Reshaping a minibinder against YhbY

A phenylalanine sits on a strand of YhbY, a ribosome assembly RNA-binding protein from Bacillota, beside a helix and loops rich in charged side chains. An 87-residue minibinder is modelled against this site. All structures and outcomes here come from prediction, and none from experiment.

Target sequence: MLTTKQKAYLRSLAQTERPIFQVGKDSISDNLVKTVSDALRVRELIKVSILKNAPGDVKEIAFDLARLTKSELIQVIGRQVVLYKKAKEPKILLP

Starting binder: MEIDFGDYTLIIEYNKADGILLATLQDKDGNKAAIVVKKEDGELQFQAQNEEAEKVAKKFKKLMKESGIIDFENGKLQSPDFPVEFN

The phenylalanine is target Phe21. Binder Ala34 rests against it and forms a backbone hydrogen bond with target Ile20. Nearby binder strands cover target Ala39 and Val42, while acidic side chains pair with target Lys34, Arg41 and Arg43. Every swap below is in the binder, and each mutant is built on and compared with the current lead, initially the starting design.

The first mutant changes glutamate 13 to lysine and aspartate 29 to glutamate. Glu13 forms a salt bridge with target Arg43, and the backbone of Asp29 hydrogen-bonds to target Arg18. The sequence containing these swaps is predicted to bind much more loosely. Lys13 merely lies against Arg43, and Glu29 hardly reaches Arg18. Turning an attractive charge pair into a repulsive one is a likely cause, though the swaps are not tested separately.

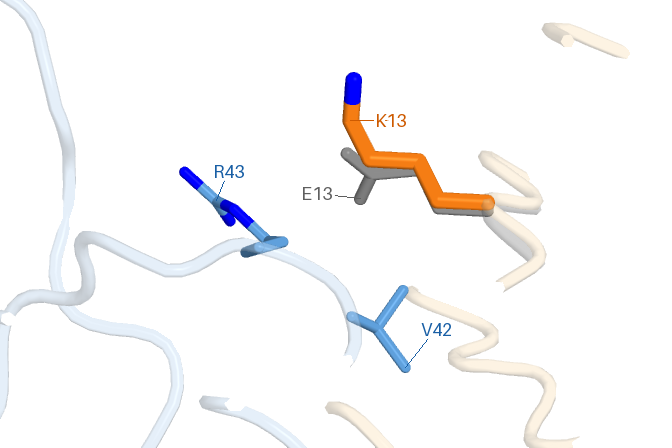
Glutamate 13 to lysine near target Val42 and Arg43, with the old side chain gray, the new one orange and target residues blue. Each close-up shows one of several predicted models, with close polar atoms joined by dashes; a bond that most other predictions lack is treated as absent in the text.

Next come isoleucine 20 to methionine, phenylalanine 46 to tyrosine and glutamine 49 to histidine. Binder Ile20 covers target Arg41 and Val42, and Phe46 has no lasting contact. Gln49 meets target Phe21, Leu32 and the Gln22 backbone. If you make these swaps, predicted binding goes down sharply. His49 keeps the old contacts, Tyr46 adds none, and Met20 trades Val42 for Asp38. Binder Leu22 loses target Ala39 and binder Glu40 loses target Lys34, suggesting a wider disturbance with no clear culprit.

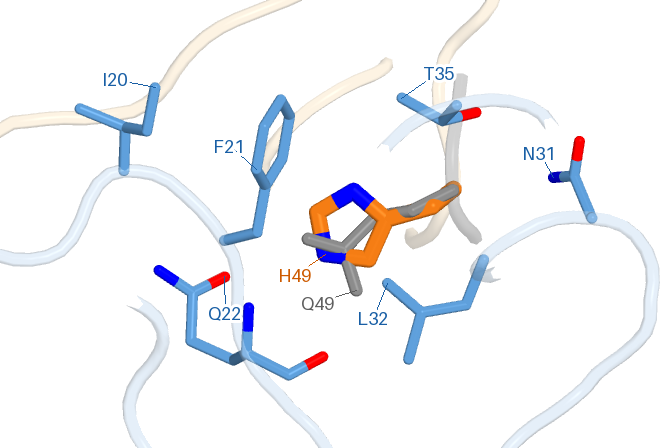
Glutamine 49 to histidine beside target Phe21, Gln22 and Leu32.

Another mutant combines glutamate 13 to serine, glutamate 40 to phenylalanine and alanine 48 to arginine. The glutamates pair with target Arg43 and Lys34, respectively, while Ala48 grazes target Asn31 and Thr35. Modelled binding is greatly diminished, and no reliable docking emerges. Removing both salt bridges plausibly contributes, as might the bulk of the arginine.

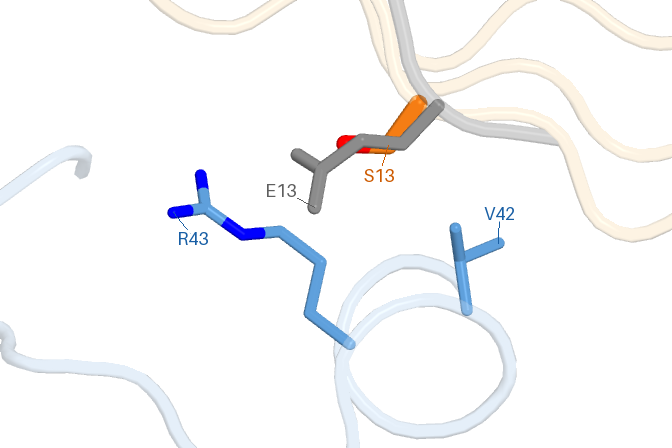
Glutamate 13 to serine near target Val42 and Arg43.

Now take asparagine 15 to aspartate, leucine 22 to tyrosine and asparagine 31 to glutamate. Asn15 touches target Arg41 and Val42 and hydrogen-bonds to the Arg41 backbone. Leu22 lies against target Ala39, Val42 and Arg43, and binder Asn31 skims target Arg18. This sequence is expected to bind far more loosely, and its placement is uncertain. Tyrosine may crowd the leucine's spot, and aspartate cannot donate a side-chain hydrogen bond as asparagine can.

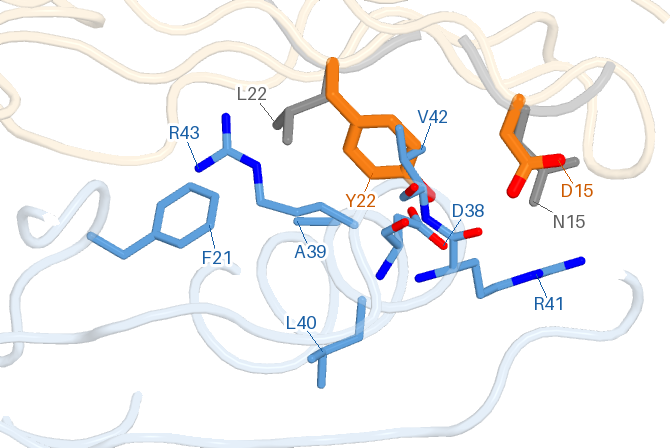
Leucine 22 to tyrosine and asparagine 15 to aspartate, overlaid on the lead's pose near target Ala39, Arg41 and Val42.

Leucine 22 to tryptophan is paired with glutamate 40 to glutamine, altering the residues that meet target Ala39 and Val42 and target Lys34, respectively. With these swaps, computed binding drops steeply, leaving no trustworthy arrangement. The large indole may not fit, and neutral glutamine cannot form a salt bridge.

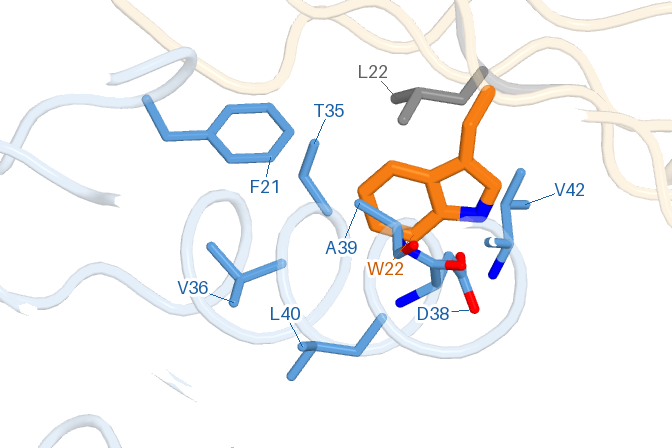
Leucine 22 to tryptophan, overlaid on the lead's pose near target Phe21, Ala39 and Val42.

The following mutant has leucine 22 to lysine and valine 36 to isoleucine. Both original residues touch target Ala39, and Val36 also meets target Asp38. Predicted binding is severely diminished, with no dependable model of the complex. Lysine would bring a positive charge to a nonpolar patch beside target Arg43, a probable liability, although the larger isoleucine may share the blame.

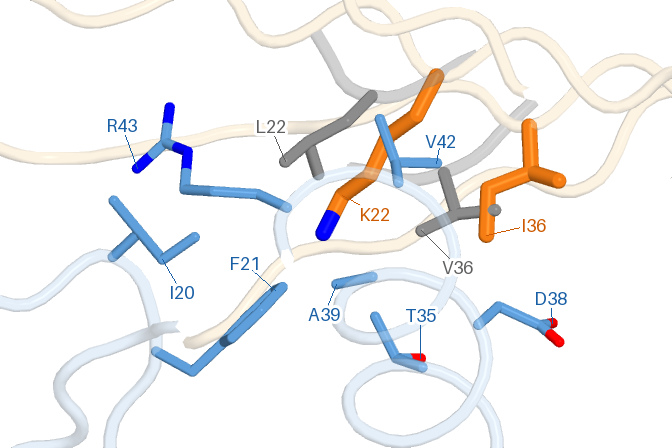
Leucine 22 to lysine and valine 36 to isoleucine, overlaid on the lead's pose near target Asp38, Ala39 and Val42.

Consider alanine 33 to asparagine with glutamine 49 to histidine. Ala33 only brushes target Ile20, while Gln49 sits against target Phe21 and Leu32. The sequence containing them is predicted to bind more tightly and becomes the current lead. Both new residues hydrogen-bond to target Gln22, and His49 retains the earlier contacts. Binder Gln47 also switches its hydrogen bond from target Thr35 to Asp38. Better polar pairing around Gln22 is the likely benefit. Since His49 also appeared in a much weaker mutant, it cannot take the credit alone.

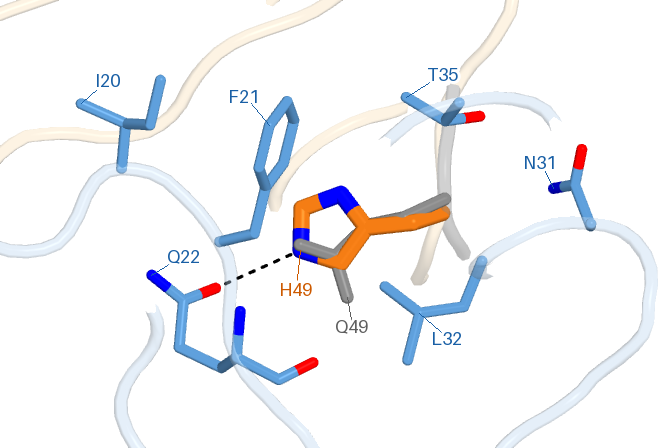
Glutamine 49 to histidine among target Phe21, Gln22, Asn31 and Leu32.

This lead receives aspartate 18 to glutamine, isoleucine 20 to methionine and glutamate 40 to tryptophan. Asp18 forms salt bridges with target Arg41 and Lys88, and Glu40 with target Lys34. Binder Ile20 now covers target Asp38, Arg41 and Val42. Make these swaps and expected binding falls a long way. Gln18 scarcely reaches its partners, Trp40 finds no stable contact, and Met20 loses Val42. The missing charge pairs offer the simplest explanation.

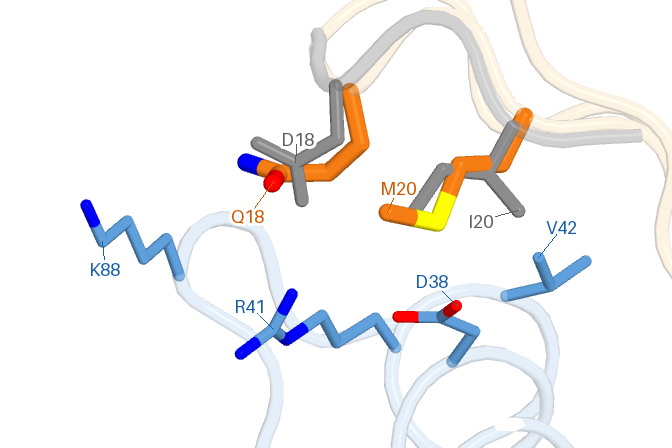
Isoleucine 20 to methionine and aspartate 18 to glutamine near target Asp38, Arg41, Val42 and Lys88.

The next swaps are tyrosine 14 to tryptophan and leucine 22 to phenylalanine. Tyr14 grazes target Val42 and Lys91, and Leu22 occupies the patch at target Ala39 and Val42. Modelled binding is strongly diminished. Trp14 makes no lasting contact, whereas Phe22 extends to target Ile20 and Phe21. However, binder Asn33 loses target Gln22 and binder Ile20 loses target Arg41. The ring may gain its contacts by displacing its neighbours.

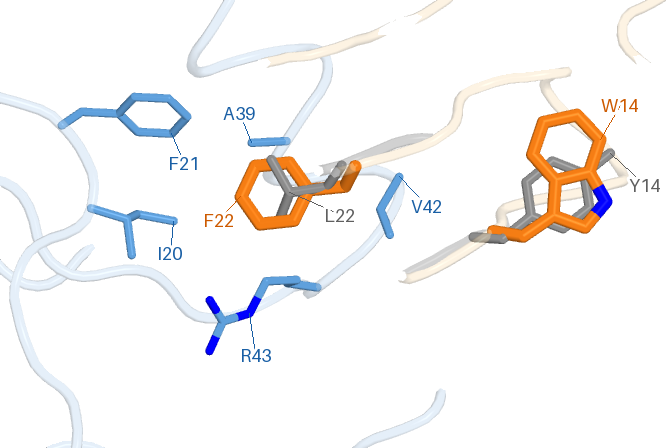
Leucine 22 to phenylalanine and tyrosine 14 to tryptophan near target Phe21, Ala39 and Val42.

Asparagine 15 to serine comes with isoleucine 20 to leucine. Both original residues touch target Arg41 and Val42, with Asn15 bonding to the Arg41 backbone. This sequence is predicted to bind about as tightly as the current lead, which stays in place. Ser15 gives up the hydrogen bond but keeps Val42, and Leu20 reproduces the isoleucine's contacts. New packing between the binder's adjoining loop and target Lys88 and Glu89 may compensate.

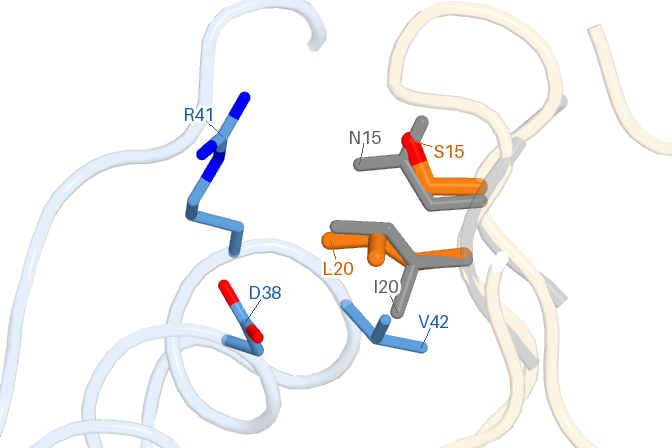
Isoleucine 20 to leucine and asparagine 15 to serine beside target Asp38, Arg41 and Val42.

Another mutant joins leucine 22 to tyrosine, asparagine 33 to leucine and alanine 34 to valine. The original residues meet, respectively, the target's Ala39 and Val42, its Gln22, and its Ile20 and Phe21. If you make these swaps, computed binding goes down greatly and no credible docking remains. Leu33 has no side-chain hydrogen-bonding group, while Tyr22 and Val34 may crowd the backbone pairing with the target.

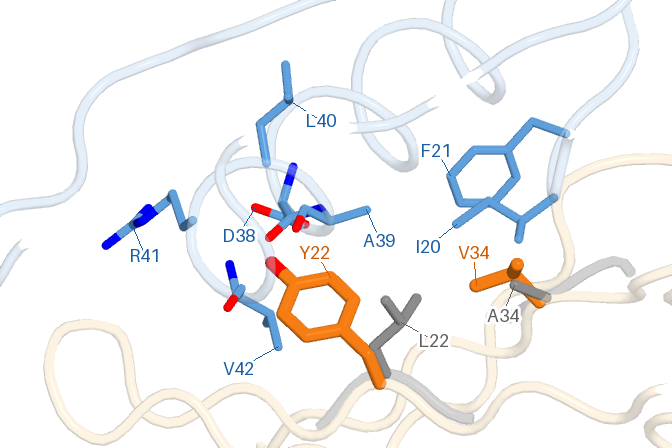
Leucine 22 to tyrosine and alanine 34 to valine, overlaid on the lead's pose near target Ile20, Phe21 and Ala39.

Asparagine 33 to phenylalanine and asparagine 50 to lysine both replace hydrogen-bond partners of target Gln22. Predicted binding is much diminished. Phe33 only skims target Ile20, Lys50 barely reaches Gln22, and binder His49 loses target Phe21 and one of its bonds to Gln22. The polar network there appears to matter, and these replacements do not sustain it.

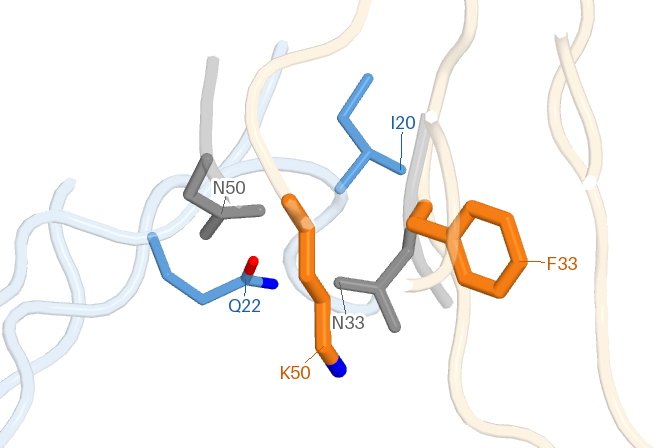
Asparagine 33 to phenylalanine and asparagine 50 to lysine near target Ile20 and Gln22.

Isoleucine 20 to leucine returns, now with lysine 32 to tyrosine. Binder Ile20 covers target Asp38, Arg41 and Val42, and Lys32 rests on target Ile20. The sequence containing this pair is expected to bind more loosely. Leu20 preserves its contacts and Tyr32 adds target Arg18, but binder Val36 loses target Thr35, among other small losses. Because Leu20 was tolerated earlier, suspicion falls on the tyrosine, though the contacts do not explain the decline.

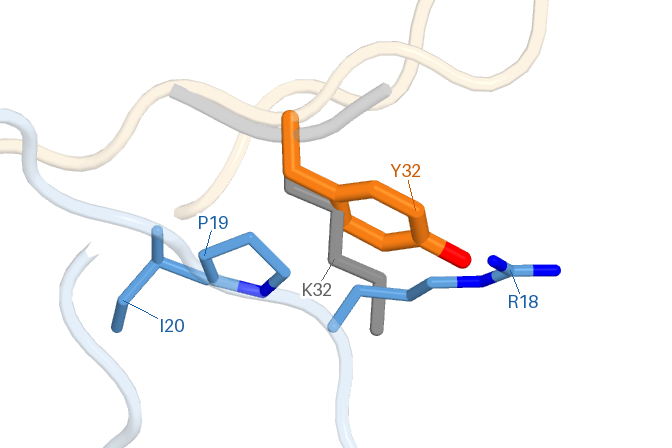
Lysine 32 to tyrosine beside target Arg18, Pro19 and Ile20.

Now come alanine 23 to valine, lysine 32 to glutamine and valine 84 to isoleucine. Of the original residues, only Lys32 steadily touches the target, at Ile20. With these swaps, predicted binding goes up, and the mutant becomes the current lead. Gln32 lies against both target Arg18 and Ile20, and binder Leu22 also reaches target Ile20. Removing a positive charge near the target's arginines may help. Val23 and Ile84 make no steady target contact but could adjust the binder's own packing, so the credit remains shared.

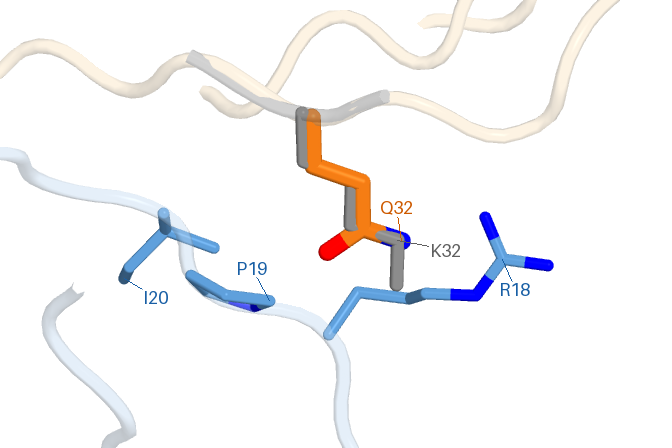
Lysine 32 to glutamine beside target Arg18, Pro19 and Ile20.

The new lead takes aspartate 18 to glutamine, isoleucine 20 to leucine and glutamine 32 to tyrosine. Asp18 pairs with target Arg41, binder Ile20 covers target Asp38, Arg41 and Val42, and Gln32 meets target Arg18 and Ile20. Modelled binding is diminished. Leu20 and Tyr32 keep those contacts, and the Tyr32 backbone bonds to target Gln22. However, Gln18 forfeits the salt bridge and binder Leu22 loses target Ala39, which probably outweighs the added bond.

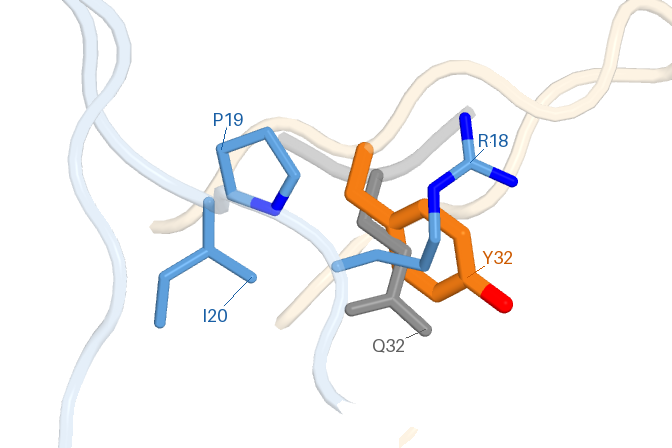
Glutamine 32 to tyrosine beside target Arg18, Pro19 and Ile20.

Asparagine 15 to serine is next combined with isoleucine 20 to methionine. Both original residues touch target Val42 and engage target Arg41. This sequence is predicted to bind with roughly unchanged tightness, so the lead stands. Both replacements lose Arg41 but keep Val42, while the backbone of binder Ala17 bonds to target Glu89. Methionine lost Val42 in the earlier, much weaker mutants, so covering that valine may matter more than the exact side chain.

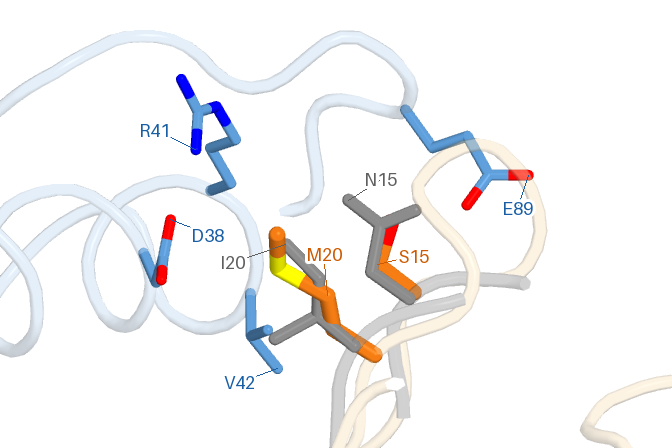
Isoleucine 20 to methionine and asparagine 15 to serine near target Asp38, Arg41, Val42 and Glu89.

A further mutant carries lysine 16 to arginine, glutamine 45 to valine and serine 67 to asparagine. These lie in a loop, a strand and a helix, respectively, and none steadily touches the target. If you make these swaps, expected binding stays put, and they are not kept. The replacements also remain clear of the target, which likely explains the result.

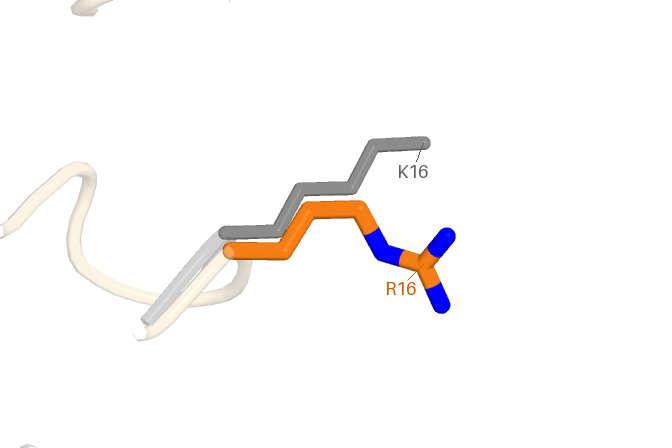
Lysine 16 to arginine, with no target residue near enough to show.

The best design overall therefore carries alanine 23 to valine, lysine 32 to glutamine, alanine 33 to asparagine, glutamine 49 to histidine and valine 84 to isoleucine. It is predicted to bind better than the start, through a confidently modelled interface.

Final binder: MEIDFGDYTLIIEYNKADGILLVTLQDKDGNQNAIVVKKEDGELQFQAHNEEAEKVAKKFKKLMKESGIIDFENGKLQSPDFPIEFN

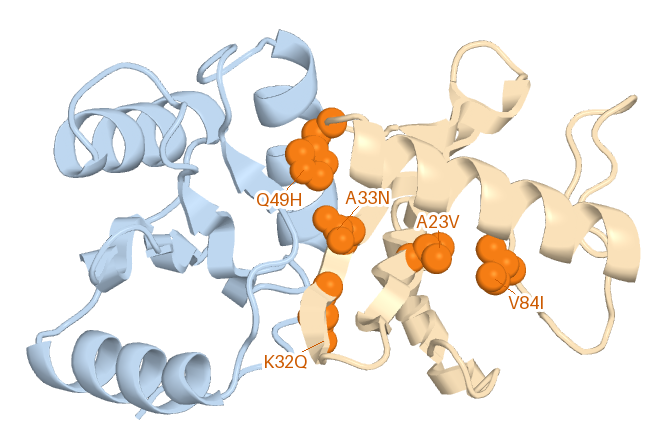
The final complex, with the target pale blue, the binder pale orange and the changed side chains as orange spheres.

Because the swaps come in groups, the lessons for individual positions are inferences. The predictions favor a compact nonpolar centre: leucine at binder position 22 against target Ala39 and Val42, with small Ala34 beside target Phe21 and Val36 near target Ala39. Binder position 20 accepts isoleucine, or leucine or methionine alongside Ser15, with target Val42 covered in each case.

Around this centre, they favor acids at binder positions 13, 18 and 40, facing target Arg43, Arg41 and Lys34. Target Gln22 suits hydrogen-bonding partners at binder positions 33, 49 and 50, and neutral glutamine suits binder position 32. The changes to avoid are aromatic rings or lysine at binder position 22, tyrosine at 32, nonpolar residues at 33, and loss of those acids, even when the replacement touches more of the target.